A tyrosine sits midway along a helix of the Coat F domain-containing protein from Propionispora, with hydrophobic neighbours and charged residues farther out. This surface is our target, and the starting design is a 94-residue minibinder. Every structure and outcome described here is a model's prediction; none comes from an experiment.

Target sequence: MNVNLCTKKMETIIGSIQTQNEIEKLQSYGAIVSIMELFDDLAEVLAVSEDIYHQYKTSLLWHCQVLCGLEEAAGLDEASHVEAACEEIRKLKSVHCFNCN

Starting design: MKKKKKKKKKKKFTKEELKKIPKIKGLLKEIEEKIEILIKLLDPEKAKSIKKMFERLQKSIERDIKNGEFDDALNLLERLHKLVTKVLEKAEKK

Predicted starting complex, target first:
């Protein structure tokens, strides 16, 4: 798997999560599923520790759910949630597992 | 020292975990039934998109069950169930 291609694909999907109504929110749920599948594959390839995997996955999922209107997050705009979600993916890419050898 | 990477698990689960599988399957069935009704109320293009989303969801839930990630599956399904219920109620009012 090409790690850079995978992370770029995830970031592209996240940036496309823009919902105006309830039908679009429901359609975007497939994007969340796709992002979670790609995140799982990436974490496996990078041999990320279980604690880091769950921490970043939980944060990534929360931001994606806010973008889809499934969670309410006062005080942050949509662009801030997109950037935060993409940052979680970048953090995962830069993490090293001390016990992966 | 333990490696913490994701591995395929054998299909042995605790009693508490086994109780979560029927809950996951029940939620998935309820969502499926609501989606089947909703699709009949939507234009063909939106109906196709929703079917595709649900097919991806089913595969993701199967993967979670195999890997013992039952709480992840429940979280996704509970949130989706609320959304589908809301969408269907709105569609049936029109």
């Amino acid at each position: 798997m090409n790690v850079n291609l995978c992370t770029k694909k995830m970031e592209t999907i996240i940036g496309s999560i823009q919902t105006q109504n309830e039908i679009e929110k429901l359609q975007s749920y497939g994007a969340i599923v796709s992002i979670m599948e790609l995140f799982d594959d990436l974490a496996e390839v990078l041999a990320v520790s279980e604690d880091i995997y769950h921490q970043y996955k939980t944060s990534l999922l929360w931001h994606c759910q806010v973008l889809c209107g499934l969670e309410e997050a006062a005080g942050l705009d949509e662009a801030s949630h997109v950037e935060a979600a993409c940052e979680e993916i970048r953090k995962l890419k830069s993490v090293h597992c001390f016990n992966c050898n | 020292m333990k490696k913490k990477k994701k591995k395929k698990k054998k299909k042995k689960f605790t009693k508490e975990e086994l109780k979560k599988i029927p809950k996951i399957k029940g939620l998935l069935k309820e969502i499926e039934e609501k989606i089947e009704i909703l699709i009949k109320l939507l234009d063909p293009e939106k109906a196709k998109s929703i079917k595709k989303m649900f097919e991806r969801l089913q595969k993701s839930i199967e993967r979670d069950i195999k890997n013992g990630e039952f709480d992840d599956a429940l979280n996704l399904l509970e949130r989706l169930h609320k959304l589908v219920t809301k969408v269907l109620e709105k569609a049936e009012k029109k």

The binder's second and third helices lie against the target's Tyr29, Leu26 and their surroundings. Each round makes changes to the working design, the best one so far, and is compared with it.

In round 1, p.Lys3Glu/p.Ile50Tyr/p.Leu76Lys produces looser predicted binding. Binder Ile50 originally rests on the target's Leu26, binder Leu76 lies against its Tyr29, and binder Lys3 has no steady partner. The variant cannot be placed reliably, so we can only suspect that added bulk or charge suits these nonpolar contacts poorly.

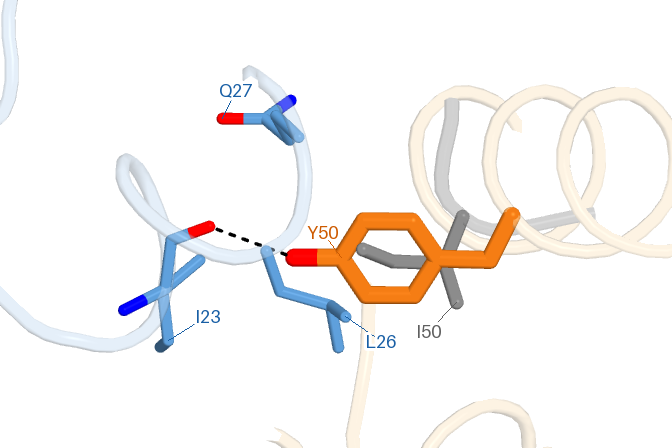
Binder change p.Ile50Tyr near the target's Ile23, Leu26 and Gln27, with the old side chain gray, the new one orange and target residues blue. Dashes in these pictures mark polar contacts in a single prediction; the text counts only contacts that most of the models share.

The way I read the prediction for round 2, p.Lys6Arg/p.Ser49Thr/p.Asp72Tyr is a non-event for binding. Binder Arg6 newly reaches the target around Glu44, while Thr49 keeps touching the target's Gln27 but loses serine's hydrogen bond. Binder Tyr72 trades a salt bridge with the target's Lys57 for packing against it, Met36 and Leu61. Gains and losses may cancel, and we keep the starting design.

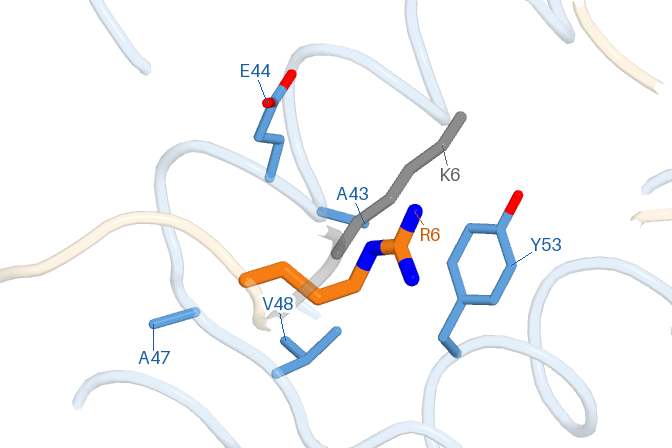
Binder change p.Lys6Arg near the target's Ala43, Glu44, Ala47 and Tyr53, with the old binder laid onto the new pose.

If the binder takes on p.Glu69Asp in round 3, its engagement with the target will likely be preserved. In the binder's loop, Glu69 pairs with the target's Lys57 but sits near its like-charged Asp40. The shorter aspartate does neither, perhaps shedding an attraction and a repulsion together. The change is not kept.

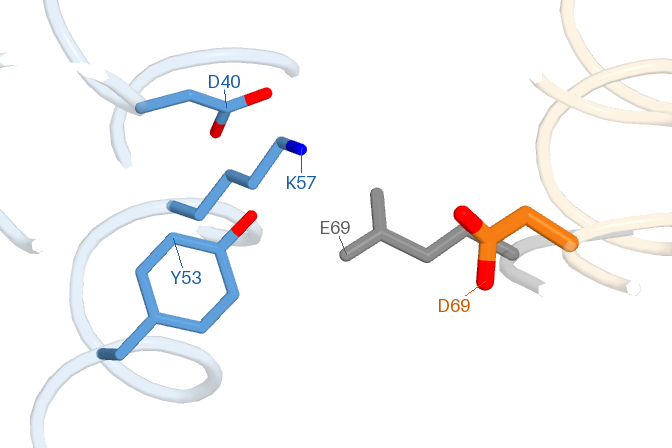
Binder change p.Glu69Asp near the target's Asp40, Tyr53 and Lys57.

Given p.Lys46Leu/p.Ser49Ala/p.Leu83Tyr in round 4, predicted binding drops sharply. Binder Lys46 and Ser49 start on the target's Ile23 and Gln27, and binder Leu83 nestles among its Lys25, Leu26 and Leu70. Tyrosine may be too large there, but with three changes and no dependable pose, the cause stays open.

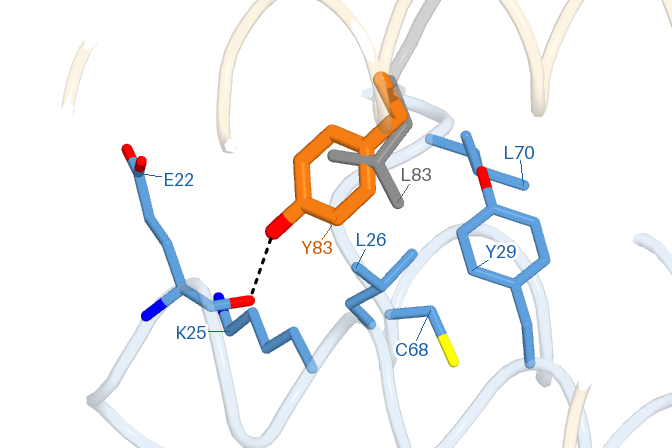
Binder change p.Leu83Tyr near the target's Lys25, Leu26, Tyr29 and Leu70.

Modeling of round 5 suggests that, upon p.Lys4Leu/p.Met53Tyr/p.Glu69Lys, the binder loses affinity. Its flexible Met53 fits against the target's Leu26, Tyr29 and Gly30, where a rigid ring might not. Binder Lys69 reverses a charge that paired with the target's Lys57, while position 4 was only grazing the target. These are suspicions, since the new arrangement is uncertain.

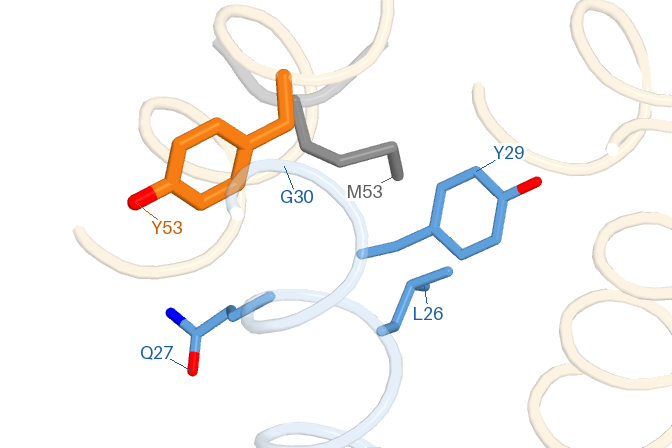
Binder change p.Met53Tyr near the target's Leu26, Tyr29 and Gly30.

In round 6, the binder bearing p.Leu80Phe is expected to engage the target less tightly than the working design does. Leu80, on the binder's third helix, leans on the target's Tyr29. This change alone leaves no trustworthy pose, suggesting too little room for a ring.

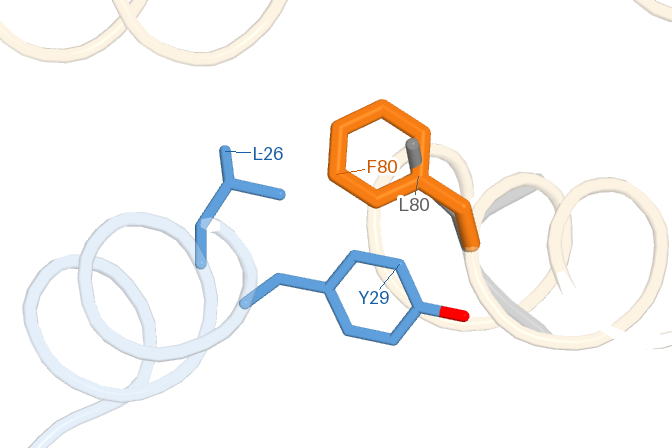
Binder change p.Leu80Phe near the target's Leu26 and Tyr29.

In round 7, p.Met1Val/p.Glu69Asp/p.Leu80Lys produces much looser predicted binding, again without a settled pose. Binder Met1 has no lasting contact, and Asp69 was tolerated alone. Suspicion therefore falls on binder Lys80, whose charge would be costly to bury beside the target's Tyr29.

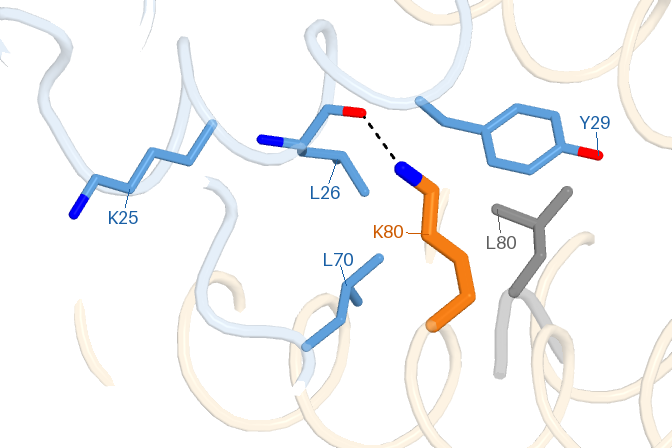
Binder change p.Leu80Lys near the target's Lys25, Leu26, Tyr29 and Leu70.

As I see round 8, p.Ser60Tyr is a large predicted gain for binding. Serine, on the binder's second helix, only brushes the target's Val33 and Glu37. Tyrosine covers both, along with Met36 and Asp40, and hydrogen bonds to the target's Asp40 and Lys57. It seems to fill vacant space, its ring suiting the nonpolar surface and its hydroxyl the charged rim. This becomes the working design.

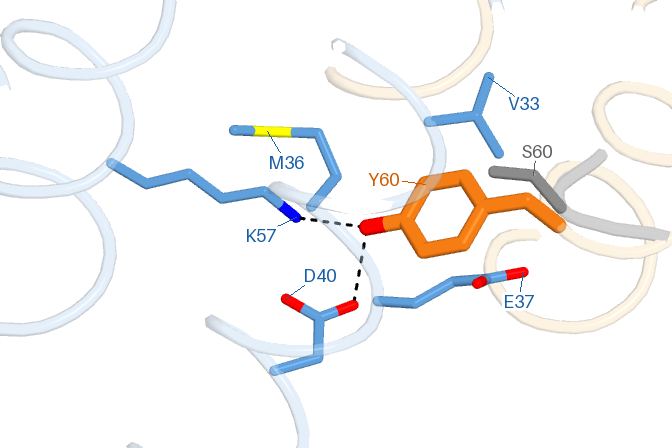
Binder change p.Ser60Tyr near the target's Val33, Met36, Glu37, Asp40 and Lys57.

If the binder takes on p.Leu42Trp in round 9, its engagement will likely be impaired. This loop residue already touches the target's Ile23, and tryptophan adds its Leu26, but binder Ser49 stops packing against the target's Gln27. The bulky ring may nudge the neighbouring helix: an added contact need not help.

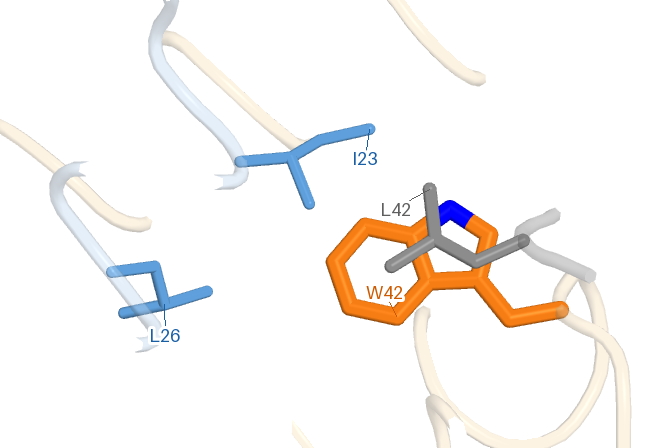
Binder change p.Leu42Trp near the target's Ile23 and Leu26.

Given p.Asp64Trp in round 10, computed binding stays level. Tryptophan removes a negative charge near the target's Asp40 and lies against its Lys57 and Leu61. However, binder Tyr60 loses its hydrogen bond to that lysine, and binder Arg63 its salt bridge to the target's Asp41. The trade looks even, and we pass it over.

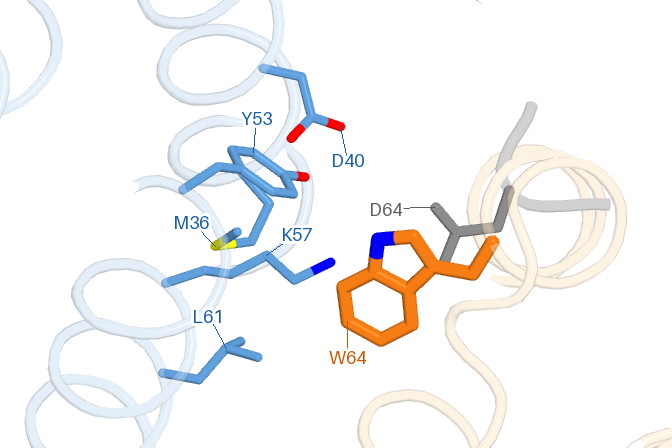
Binder change p.Asp64Trp near the target's Asp40, Lys57 and Leu61.

In round 11, modeling suggests that upon p.Leu57Phe/p.Tyr60Ile/p.Val84Ala the binder loses a great deal of affinity. Binder Phe57 adds the target's Tyr29 to leucine's contact with Val33, and Ala84 gives up a faint touch on the target's Leu26. Binder Ile60 reaches only the target's Met36 and has no hydroxyl to offer. Given round 8, losing the tyrosine is the likeliest cause.

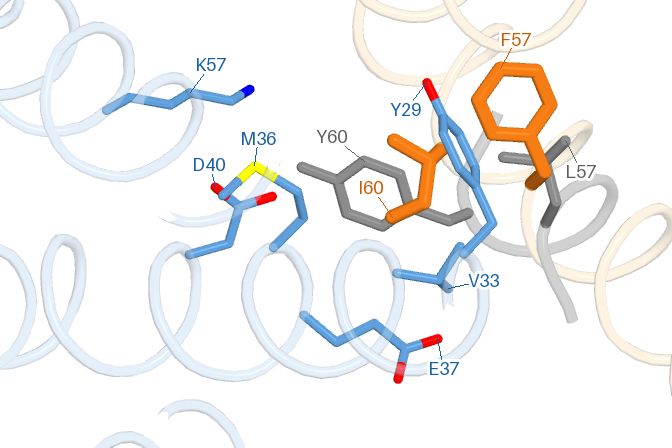
Binder changes p.Tyr60Ile and p.Leu57Phe near the target's Tyr29, Val33, Met36 and Asp40.

The binder bearing p.Arg56Met/p.Asp64Val/p.Leu80Gln, in round 12, is predicted to engage about as tightly as the working design, which stays. Binder Met56 replaces polar links to the target's Ser34 and Glu37 with packing on Gly30 and Ser34, and Val64 removes the charge near the target's Asp40. Binder Gln80 still meets the target's Tyr29, hinting that moderate size and neutrality matter more there than strict hydrophobicity.

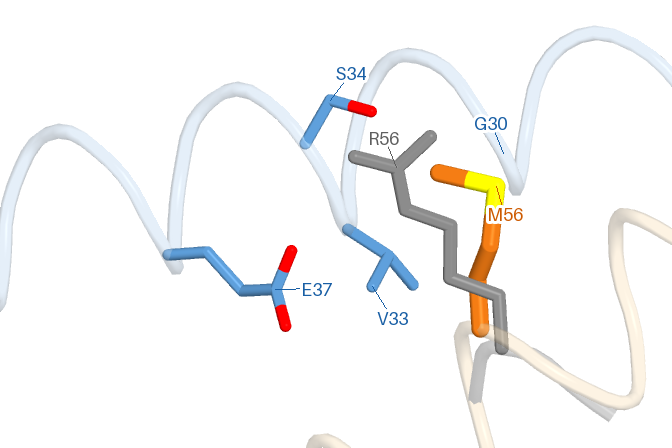
Binder change p.Arg56Met near the target's Gly30, Ser34 and Glu37.

In round 13, p.Lys90Glu produces equivalent predicted binding and is set aside. Either side chain only skims the target's Glu22, probably too loosely for the charge reversal to matter.

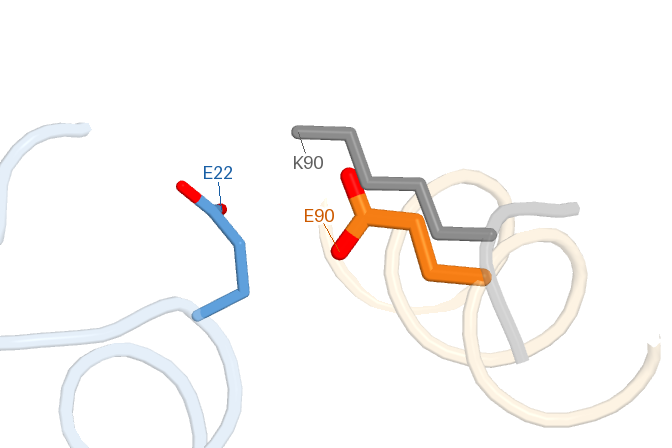
Binder change p.Lys90Glu near the target's Glu22.

To my eye, round 14's p.Arg79Lys makes no real difference to modelled binding. Lysine keeps the salt bridge to the target's Glu71 and the packing on its Gln65, losing the hydrogen bond to the latter. That bond appears dispensable, though arginine remains in the working design.

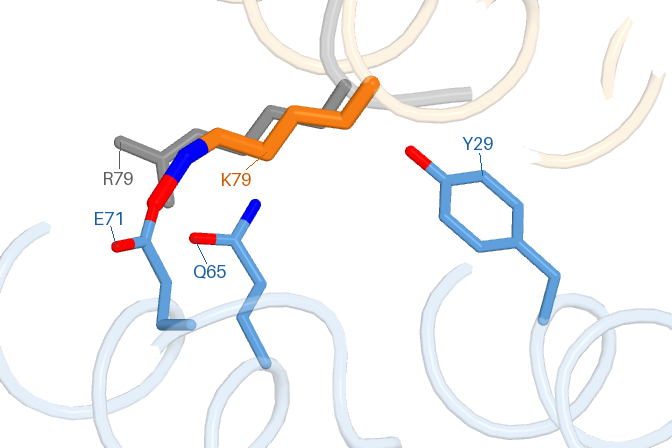
Binder change p.Arg79Lys near the target's Tyr29, Gln65 and Glu71.

If the binder takes on p.Lys46Asp/p.Arg56Lys/p.Leu57Phe in round 15, its engagement will likely be enhanced. Binder Asp46 stays on the target's Ile23 and gains a hydrogen bond to its Gln27. Binder Lys56 keeps the bond to the target's Ser34 but loses the bridge to Glu37. Binder Phe57 spans the target's Tyr29 and Val33, as in round 11, but now with Tyr60 intact. No change can be credited separately, and all three carry forward.

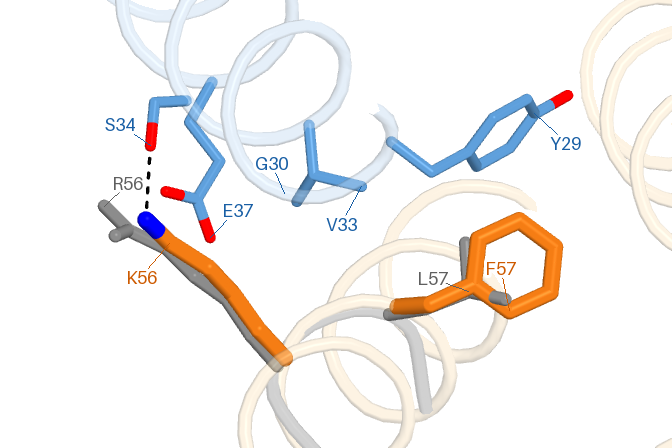
Binder changes p.Arg56Lys and p.Leu57Phe near the target's Tyr29, Val33, Ser34 and Glu37.

Given p.Ser49Ile/p.Leu76Ile/p.Val87Ile in round 16, predicted binding rises. Binder Ile49 offers the target's Gln27 a larger nonpolar face, and Ile87 adds the target's Ile23 to valine's contacts with Glu22 and Leu26. Binder Ile76 stops packing on the target's Tyr29 but keeps its backbone hydrogen bond to it and its contact with Leu61. Binder Asp46 loses its new hydrogen bond. Better overall fit is a plausible explanation, and all three changes are kept.

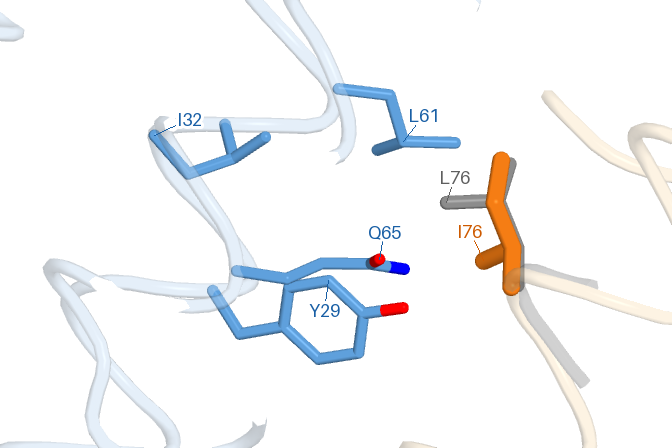
Binder change p.Leu76Ile near the target's Tyr29, Ile32, Leu61 and Gln65.

This is the best design overall. It combines rounds 8, 15 and 16, has a confidently modelled interface, and is predicted to bind far better than the start.

Final design: MKKKKKKKKKKKFTKEELKKIPKIKGLLKEIEEKIEILIKLLDPEDAKIIKKMFEKFQKYIERDIKNGEFDDALNILERLHKLVTKILEKAEKK

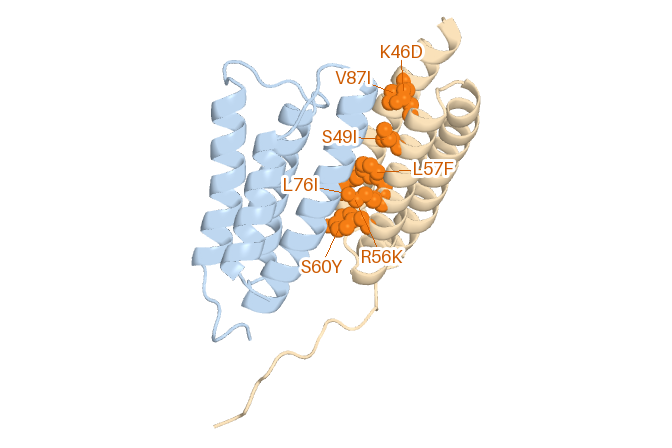
The final complex, with the target pale blue, the binder pale orange and side chains that differ from the start as orange spheres.

What does this target want? The predictions most clearly favor tyrosine at binder position 60, covering the target's Val33 and Met36 and bonding to its Asp40 and Lys57. Around the target's Ile23, Leu26, Gln27 and Tyr29, they favor close nonpolar packing from binder Ile50, Met53, Leu80 and Leu83, joined by Phe57 and isoleucines at 49, 76 and 87, whose support comes only from combined changes. At the rim, the favored design pairs binder Arg63, Asp72, Arg79 and Lys86 with the target's Asp41, Lys57, Glu71 and Glu22, respectively, although several rim contacts can be traded at little predicted cost.

The predictions argue against tryptophan at binder position 42 and phenylalanine at 80. Less certainly, because other changes came with them, they disfavor tyrosine at 50, 53 or 83, lysine at 76 or 80, and isoleucine at 60. They favor adding bulk where there is vacant surface to cover, and keeping large rings and charges out of places that already fit.